# Side-chain substitutions in an antibody Fv designed against a GntR-type protein

The target was an HTH gntR-type domain-containing protein from Sporosarcina: MFIEIDMDSEVPIYIQLMNGLIEAIANGTLQTGNTLPSVRALASDLGINMHTVNKTYRELEKKGLVQIIPKSGTIVQQRTVDEAKLQQFTHLIRPMMAELLANGLTEEQVHQLSSDIMISIKEGDQ

The starting binder was an antibody Fv: VH: EVQLQESGAELVRPGTSVKMSCKAAGYTLTNKRLGWVKQRPGHGLEWIGDIRPGNGVTNYNEKFKGKATLTADTSSSTAYMQLSSLTSEDSALYYCARRRFTDGKLKAYWGQGTLVTVSA VL: DIVMTQSPASLSASVGETVTITCRASENISYELTWYQQKQGKSPQLLVYNARRLAEGVPSRFSGSGSGTQFSLKINSLQPEDFGSYYCQHDDQQASTFGTGTKLEIK

The predicted pose of the binder on its target:
């Protein structure tokens, strides 16, 4: 599994790792029922602290993307999205949409941007 | 440089099976989709199916279910397609192909094609 | 399954002319449309992805447009190397469909 960590970035390492794993789930590199690497193995492979990996896995579980099963490992979950989850995403996205419009992007440009981002995720290497 | 290298041309009899290969050169196969495409002489392109090599998950065009079987061997960086119960309708050029988003752009990689000729 | 229909099926044009090829999807596919060029005896080459984005190395005389169900590929100032076949494609990660194809010939 290739996840690039930028040690010089202002973005915390556990967020970079979490985003990389989320994209791997989104593009199908990690599928429902797959087991993530152990905390120790992934920390060793990436050269980062095991606490950082453990924090990442707990955050993914809070998002409903994985389930941490003691002694069995961390497993990618089958996702369901209800109305409450959709409203959570709406609140998170709204400020960014407003900024795009404030910078003068048209609706067509915003739609094209969204589609460009999604293909970069779907066809990306994670 | 990423390249997909396909196996050589096949001359086969009706009712038999053929298995062709697609080897990734310059990298190992990832868990990303590798597609297979049929092109009969003078015809367009027709998607057969794809495979994710790391876990073996496949998607097939309904027209090719039962005709094509996709497999992969990640240790050798090679994907395979087997065509069964061959008829003259299966005479075609067969491509493997992959898309990859890297360096801010989508890139596509196609093999050179495997020509299959089904002849009595 | 989504059906992708291209028009025209074949087209004759002279060097220097501008040509437009269209692709119609049987249902709304947003911007999920790719254009390929296939020269005689060669594998397909990516021209345009996500309806409007030029692939690396593609000359600016090529442009894609459209969204939803109607898409176009335009080639300004046609060059000798542009002859061949053109295909649109939709791919939703579960299934893929190619258009019927357009053969571009020198007049």
């Amino acid at each position: 599994m290739f996840i690039e960590i930028d040690m010089d970035s202002e973005v915390p390492i556990y967020i970079q790792l979490m985003n990389g794993l989320i994209e791997a789930i989104a593009n199908g590199t990690l599928q429902t029922g797959n087991t993530l690497p152990s905390v120790r193995a992934l920390a060793s492979d990436l050269g980062i602290n095991m606490h950082t990996v453990n924090k990442t896995y707990r955050e993914l579980e809070k998002k409903g993307l994985v389930q941490i099963i003691p002694k069995s490992g961390t497993i990618v979950q089958q996702r369901t999205v209800d109305e409450a989850k959709l409203q959570q995403f709406t609140h998170l996205i709204r400020p960014m949409m407003a900024e795009l419009l404030a910078n003068g992007l048209t609706e067509e440009q915003v739609h094209q941007l969204s589609s460009d981002i999604m293909i970069s995720i779907k066809e990306g290497d994670q | 440089e990423v390249q997909l290298q396909e196996s050589g041309a096949e001359l086969v009899r009706p009712g038999t099976s053929v298995k062709m290969s697609c080897k990734a050169a310059g990298y190992t196969l990832t868990n990303k989709r590798l597609g297979w495409v049929k092109q009969r002489p003078g015809h367009g392109l027709e998607w057969i199916g794809d495979i994710r090599p790391g876990n073996g998950v496949t998607n097939y065009n309904e027209k090719f279910k039962g005709k094509a079987t996709l497999t992969a061997d990640t240790s050798s960086s090679t994907a395979y397609m087997q065509l069964s119960s061959l008829t003259s309708e299966d005479s075609a050029l067969y491509y493997c192909a992959r898309r990859r988003f890297t360096d801010g752009k989508l890139k596509a990689y196609w093999g050179q094609g495997t020509l299959v000729t089904v002849s009595a | 399954d989504i059906v992708m229909t291209q028009s025209p099926a074949s087209l004759s044009a002279s060097v220097g002319e501008t040509v437009t090829i269209t692709c119609r999807a049987s249902e709304n596919i947003s911007y999920e449309l790719t254009w390929y060029q296939q020269k005689q005896g060669k594998s397909p080459q990516l021209l345009v992805y996500n309806a409007r984005r030029l692939a690396e190395g593609v000359p600016s005389r090529f442009s894609g447009s459209g969204s939803g169900t109607q898409f176009s590929l335009k080639i300004n100032s046609l060059q000798p190397e542009d002859f061949g076949s053109y295909y649109c494609q939709h791919d939703d990660q579960q299934a893929s469909t190619f258009g019927t194809g357009t053969k571009l010939e020198i007049k």

The site combined the target's C-terminal helix and tail with a patch around Asn27 and Thr29. Target Glu108, Asp116, Glu123 and Asp125 made it largely acidic, with Lys122 supplying a positive charge.

All structures and outcomes were computed, not measured. Numbering is sequential along each chain. Binder residues are labelled heavy or light, and unlabelled numbered residues are the target's.

## 1. Heavy Arg52 and light Arg53

Lysine was put in place of heavy Arg52, which hydrogen-bonded to the Asn27 backbone, and leucine in place of light Arg53, which formed a salt bridge with Asp116. Against the starting design, the variant was predicted to bind far more weakly. No reliable pose emerged, so loss of those polar contacts was only a possible explanation.

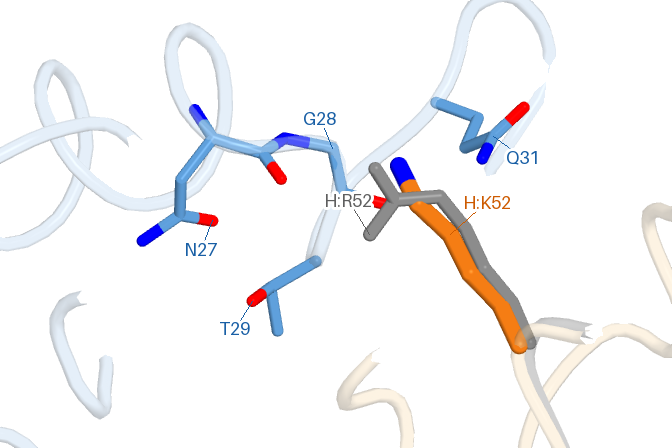
Lysine (orange) in place of heavy Arg52 (gray), laid onto the earlier pose, with target Asn27 and Thr29 (blue). The close-ups each come from a single predicted structure, whose polar contacts are dashed; the text counts only contacts that most of the models share.

## 2. Heavy Phe101 and light Arg52

This variant had arginine in place of heavy Phe101, which lay against Ser120 and Glu123, and histidine in place of light Arg52, which paired with Glu108. Following these substitutions, predicted binding was reduced. The arginine paired with Glu123 and the histidine hydrogen-bonded to Asp116, but the pose shifted. Losing the Glu108 salt bridge and heavy Asn31's hold on Thr29 may have outweighed these gains.

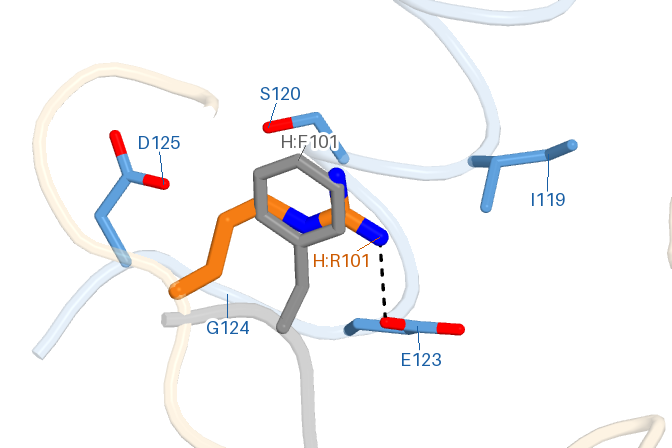
Arginine in place of heavy Phe101, with target Ser120 and Glu123.

## 3. Heavy Leu106 and light Tyr31

Tyrosine was tried in place of heavy Leu106, which touched Glu123, and lysine in place of light Tyr31, which hydrogen-bonded to Glu108 and covered His111, Gln112 and Ser115. Relative to the starting design, the variant was expected to bind worse. In a shifted pose, the new tyrosine reached Ile119 and hydrogen-bonded to Glu123, but the lysine found no stable partner. Positive charge apparently could not replace a ring lying along the helix.

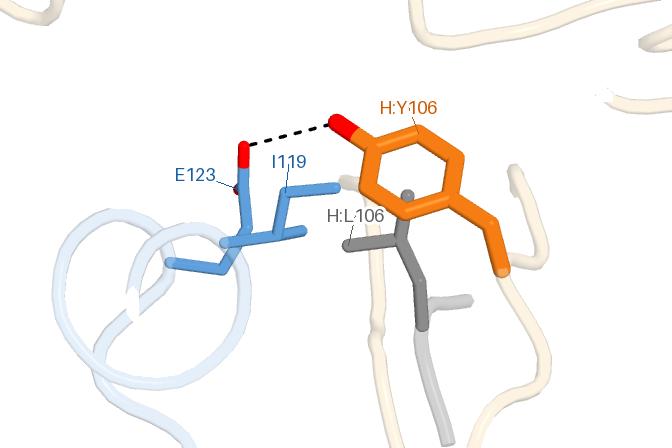
Tyrosine in place of heavy Leu106, with target Ile119 and Glu123.

## 4. Light Tyr49 and Gln93

Arginine went in place of light Tyr49, a framework residue grazing Ile119, and phenylalanine in place of light Gln93, which contacted Lys122 and Glu123. With both introduced, binding was predicted to improve, making this the best design so far. The pose shifted, with the arginine pairing with Asp116 and the phenylalanine settling against Ala26, Asn27, Ile121 and Lys122. Better charge matching, burial of a ring between two helices, or both could have helped.

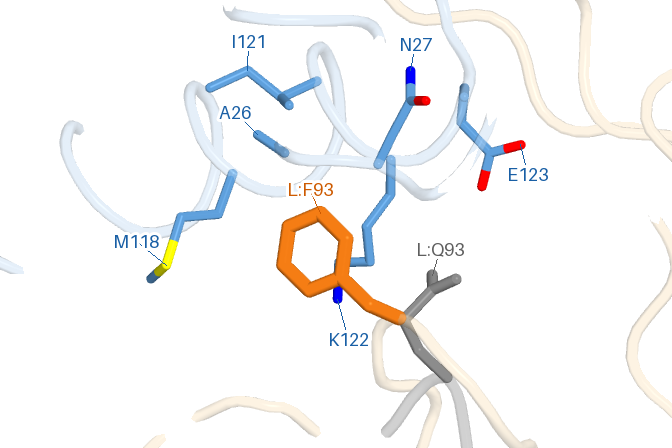
Phenylalanine in place of light Gln93, with target Ala26, Asn27, Ile121 and Lys122.

## 5. Heavy Arg52 and light Asn50

Glutamate was put in place of heavy Arg52, which now hydrogen-bonded to the Asn27 and Lys122 backbones, and leucine in place of light Asn50, which hydrogen-bonded to Gln112 and Asp116. Versus the best design so far, modelled binding was far weaker. The pose was uncertain, but neither new side chain could donate hydrogen bonds, a plausible cause.

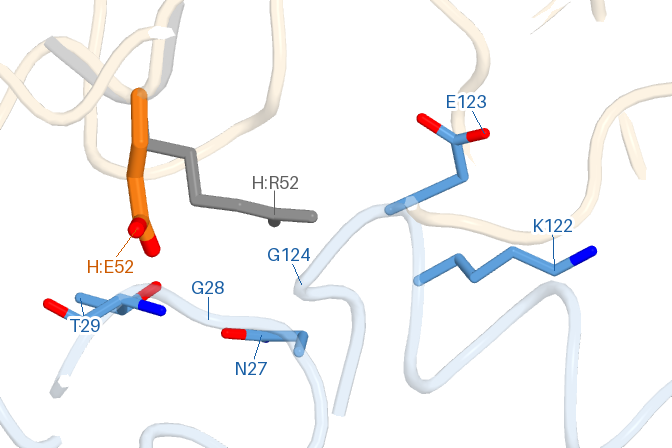
Glutamate in place of heavy Arg52, laid onto the earlier pose, with target Asn27, Thr29 and Lys122.

## 6. Heavy Arg52 and light Tyr31

This variant carried methionine in place of heavy Arg52, the link between Asn27 and Lys122, and threonine in place of light Tyr31, which rested on Glu108 and His111. After these substitutions, computed binding fell sharply. Methionine kept only a contact with Thr29, and threonine merely brushed Ser115. Lost backbone hydrogen bonds and lost ring packing were both likely costs.

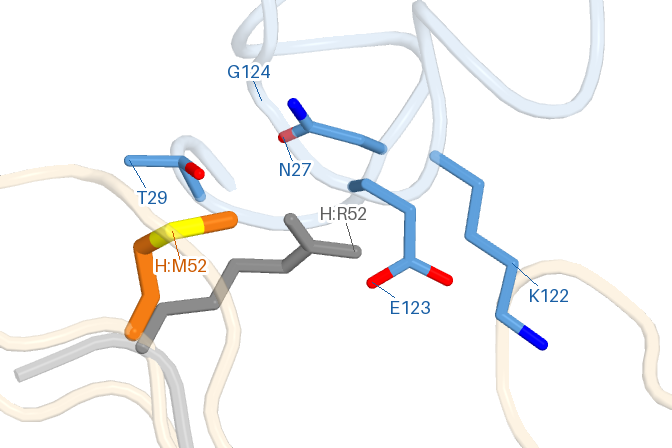
Methionine in place of heavy Arg52, with target Asn27, Thr29 and Lys122.

## 7. Heavy Gly54 and light Ala95

Tryptophan was tried in place of heavy Gly54, and glycine in place of light Ala95; neither original residue had a lasting target contact. Relative to the best design so far, the variant was predicted to bind better, and both substitutions were kept. The tryptophan lay against Met1, Phe2 and Leu30, while the glycine made no stable contact. New hydrophobic packing was the likelier cause, although it was not tested alone.

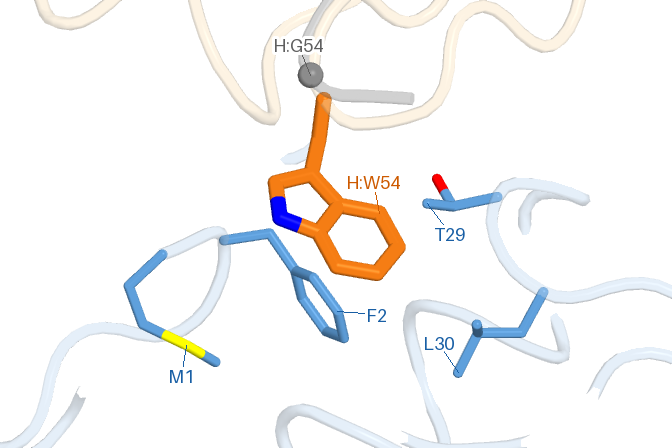
Tryptophan in place of heavy Gly54, with target Met1, Phe2 and Leu30.

## 8. Heavy Arg52 and Arg99

Phenylalanine went in place of heavy Arg52, still bonded to Asn27 and Lys122, and proline in place of heavy Arg99, which paired with Glu123 near the like-charged Lys122. With both introduced, binding was expected to weaken greatly. No dependable pose was obtained. Removing two arginines presumably cost their polar contacts, and proline may also have distorted CDR-H3.

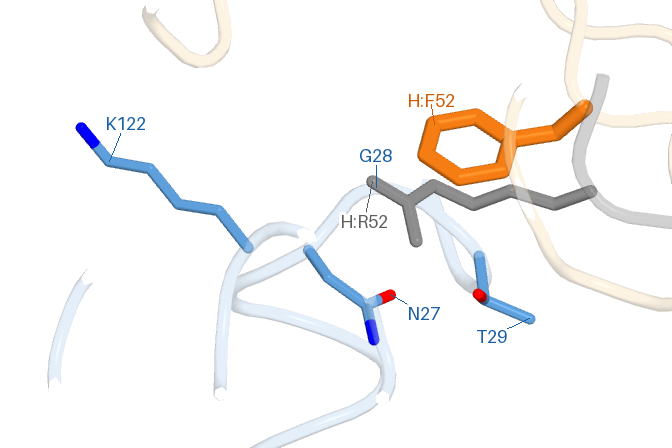
Phenylalanine in place of heavy Arg52, with target Asn27, Thr29 and Lys122.

## 9. Heavy Lys32 and light Asp91

Arginine was put in place of heavy Lys32, which contacted Gly124 and Asp125, and phenylalanine in place of light Asp91, which paired with Lys122 close to Glu123. Against the best design so far, the variant was predicted to bind far more weakly. Arginine preserved the lysine's contacts. Phenylalanine touched Lys122 without a salt bridge, and heavy Arg33 lost its bridge to Glu123, suggesting that broken charge pairs were responsible.

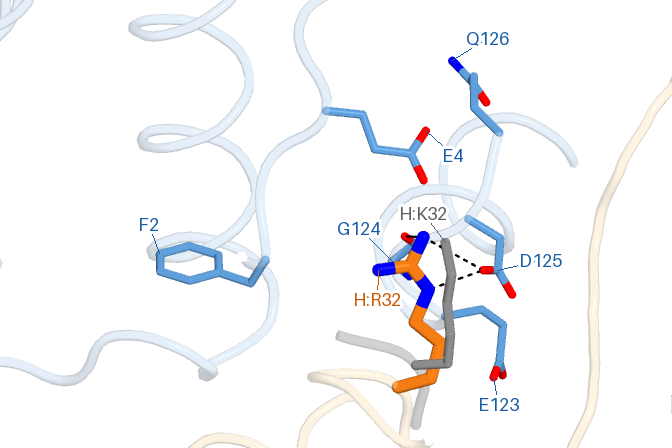
Arginine in place of heavy Lys32, with target Gly124 and Asp125.

## 10. Heavy Asn31 and light Arg53

This variant had serine in place of heavy Asn31, which touched Phe2, and tyrosine in place of light Arg53, which touched Gln112 and paired with Asp116. Following these substitutions, modelled binding was reduced. Both packing contacts survived, but the salt bridge did not. Its loss, alongside a few contacts lost elsewhere, probably explained the decline.

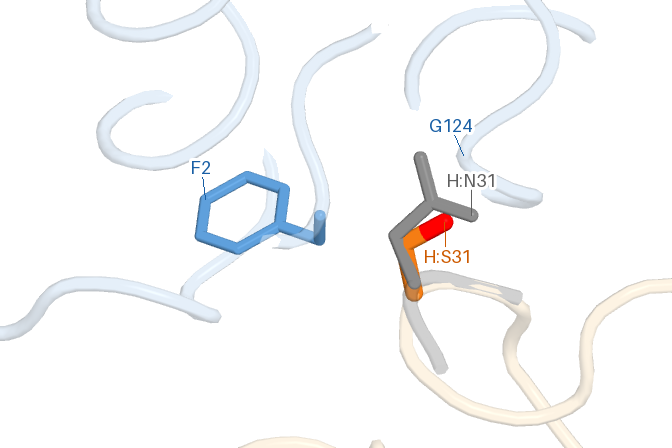
Serine in place of heavy Asn31, with target Phe2 and Gly124.

## 11. Light Arg49 and Asp91

Tyrosine was restored in place of light Arg49, the partner of Asp116, with phenylalanine in place of light Asp91, the partner of Lys122. Relative to the best design so far, the variant was expected to bind far worse. It could not be placed reliably on the target, perhaps because neutral rings had replaced two salt bridges.

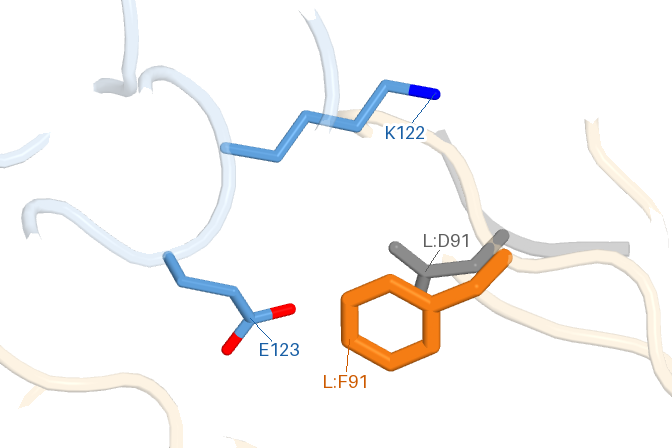
Phenylalanine in place of light Asp91, with target Lys122 and Glu123.

## 12. Heavy Arg100 and light Phe93

Lysine went in place of heavy Arg100, which only grazed Asp125, and tryptophan in place of light Phe93, which sat against Ala26, Asn27, Ile121 and Lys122. With both introduced, binding was predicted to weaken greatly. Without a trustworthy pose, contacts could not explain this. Tryptophan may have been too bulky, though an effect of the lysine was not excluded.

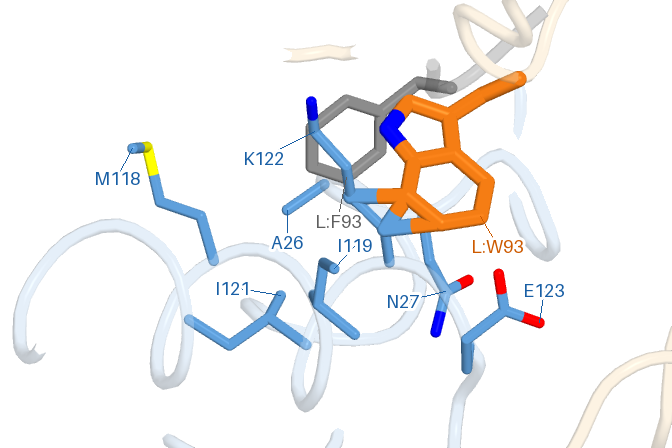
Tryptophan in place of light Phe93, with target Ala26, Met118, Ile121 and Lys122.

## 13. Light Asp91 and Phe93

Tyrosine was tried in place of light Asp91, which paired with Lys122, and glycine in place of light Phe93, which lay between Ala26 and Ile121. Versus the best design so far, computed binding was far weaker. No clear pose formed, plausibly because both the countercharge and the packing beside Lys122 were gone.

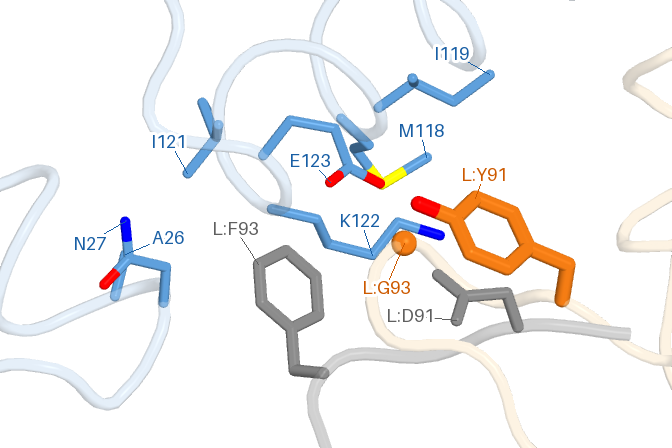
Tyrosine in place of light Asp91 and glycine in place of light Phe93, laid onto the earlier pose, with target Ala26, Ile121 and Lys122.

## 14. Heavy Asn55 and Val57

Threonine was put in place of heavy Asn55, which hydrogen-bonded to the Thr29 backbone, and asparagine in place of heavy Val57, which touched Gln31. Following these substitutions, predicted binding was enhanced, and both were carried forward. Threonine kept the hydrogen bond and added packing against Thr29, while asparagine added bonds to Asn34 and the Thr29 backbone. A closer fit to this polar loop apparently outweighed losing the salt bridge from light Glu32 to Lys122.

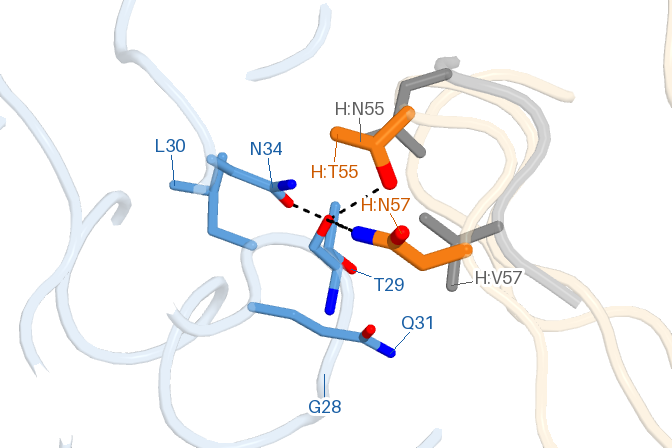
Threonine in place of heavy Asn55 and asparagine in place of heavy Val57, with target Thr29, Gln31 and Asn34.

## 15. Heavy Thr58 and light Glu32

This variant carried serine in place of heavy Thr58, which skimmed Gln31, and aspartate in place of light Glu32, which hydrogen-bonded to Ser115. Relative to the best design so far, it was expected to bind about equally, and it was not adopted. Serine made no lasting contact, and aspartate paired with Lys122, perhaps an even trade of polar contacts.

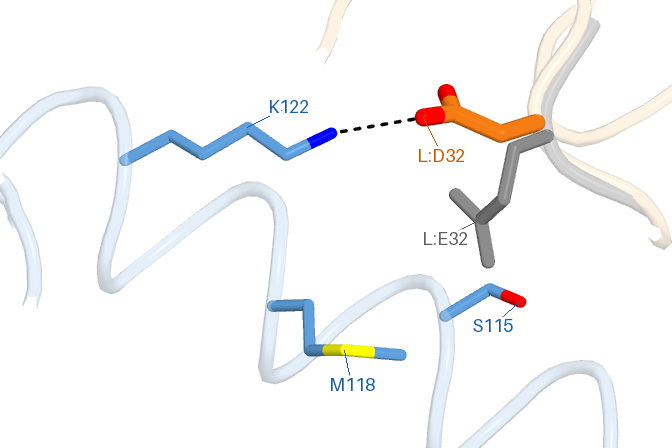
Aspartate in place of light Glu32, with target Ser115 and Lys122.

## What the predictions favored

Variant 14 was the best overall, predicted to bind far better than the start: VH: EVQLQESGAELVRPGTSVKMSCKAAGYTLTNKRLGWVKQRPGHGLEWIGDIRPWTGNTNYNEKFKGKATLTADTSSSTAYMQLSSLTSEDSALYYCARRRFTDGKLKAYWGQGTLVTVSA VL: DIVMTQSPASLSASVGETVTITCRASENISYELTWYQQKQGKSPQLLVRNARRLAEGVPSRFSGSGSGTQFSLKINSLQPEDFGSYYCQHDDFQGSTFGTGTKLEIK

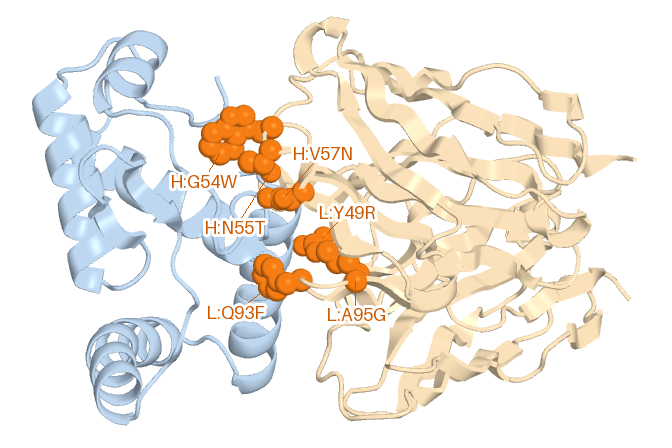
The final complex, with the target pale blue, the binder pale orange and substituted side chains as orange spheres.

In this confidently modelled interface, basic residues met the acidic helix and tail: light Arg52 at Glu108, light Arg49 and light Arg53 at Asp116, heavy Arg33 and heavy Arg99 at Glu123, and heavy Lys32 and heavy Arg98 at Asp125. Light Asp91 countered Lys122, and heavy Arg52 linked two stretches of target backbone.

The predictions also favored well-fitted rings, with light Phe93 between the helices, heavy Trp54 over Phe2 and Leu30, and light Tyr31 along His111. The Thr29 loop suited small polar residues, heavy Thr55 and heavy Asn57.

They disfavored replacing heavy Arg52 or light Tyr31, removing the charge of light Arg53 or light Asp91, and enlarging or removing the ring of light Phe93. Because substitutions always came in pairs, each preference for a single position remained an inference.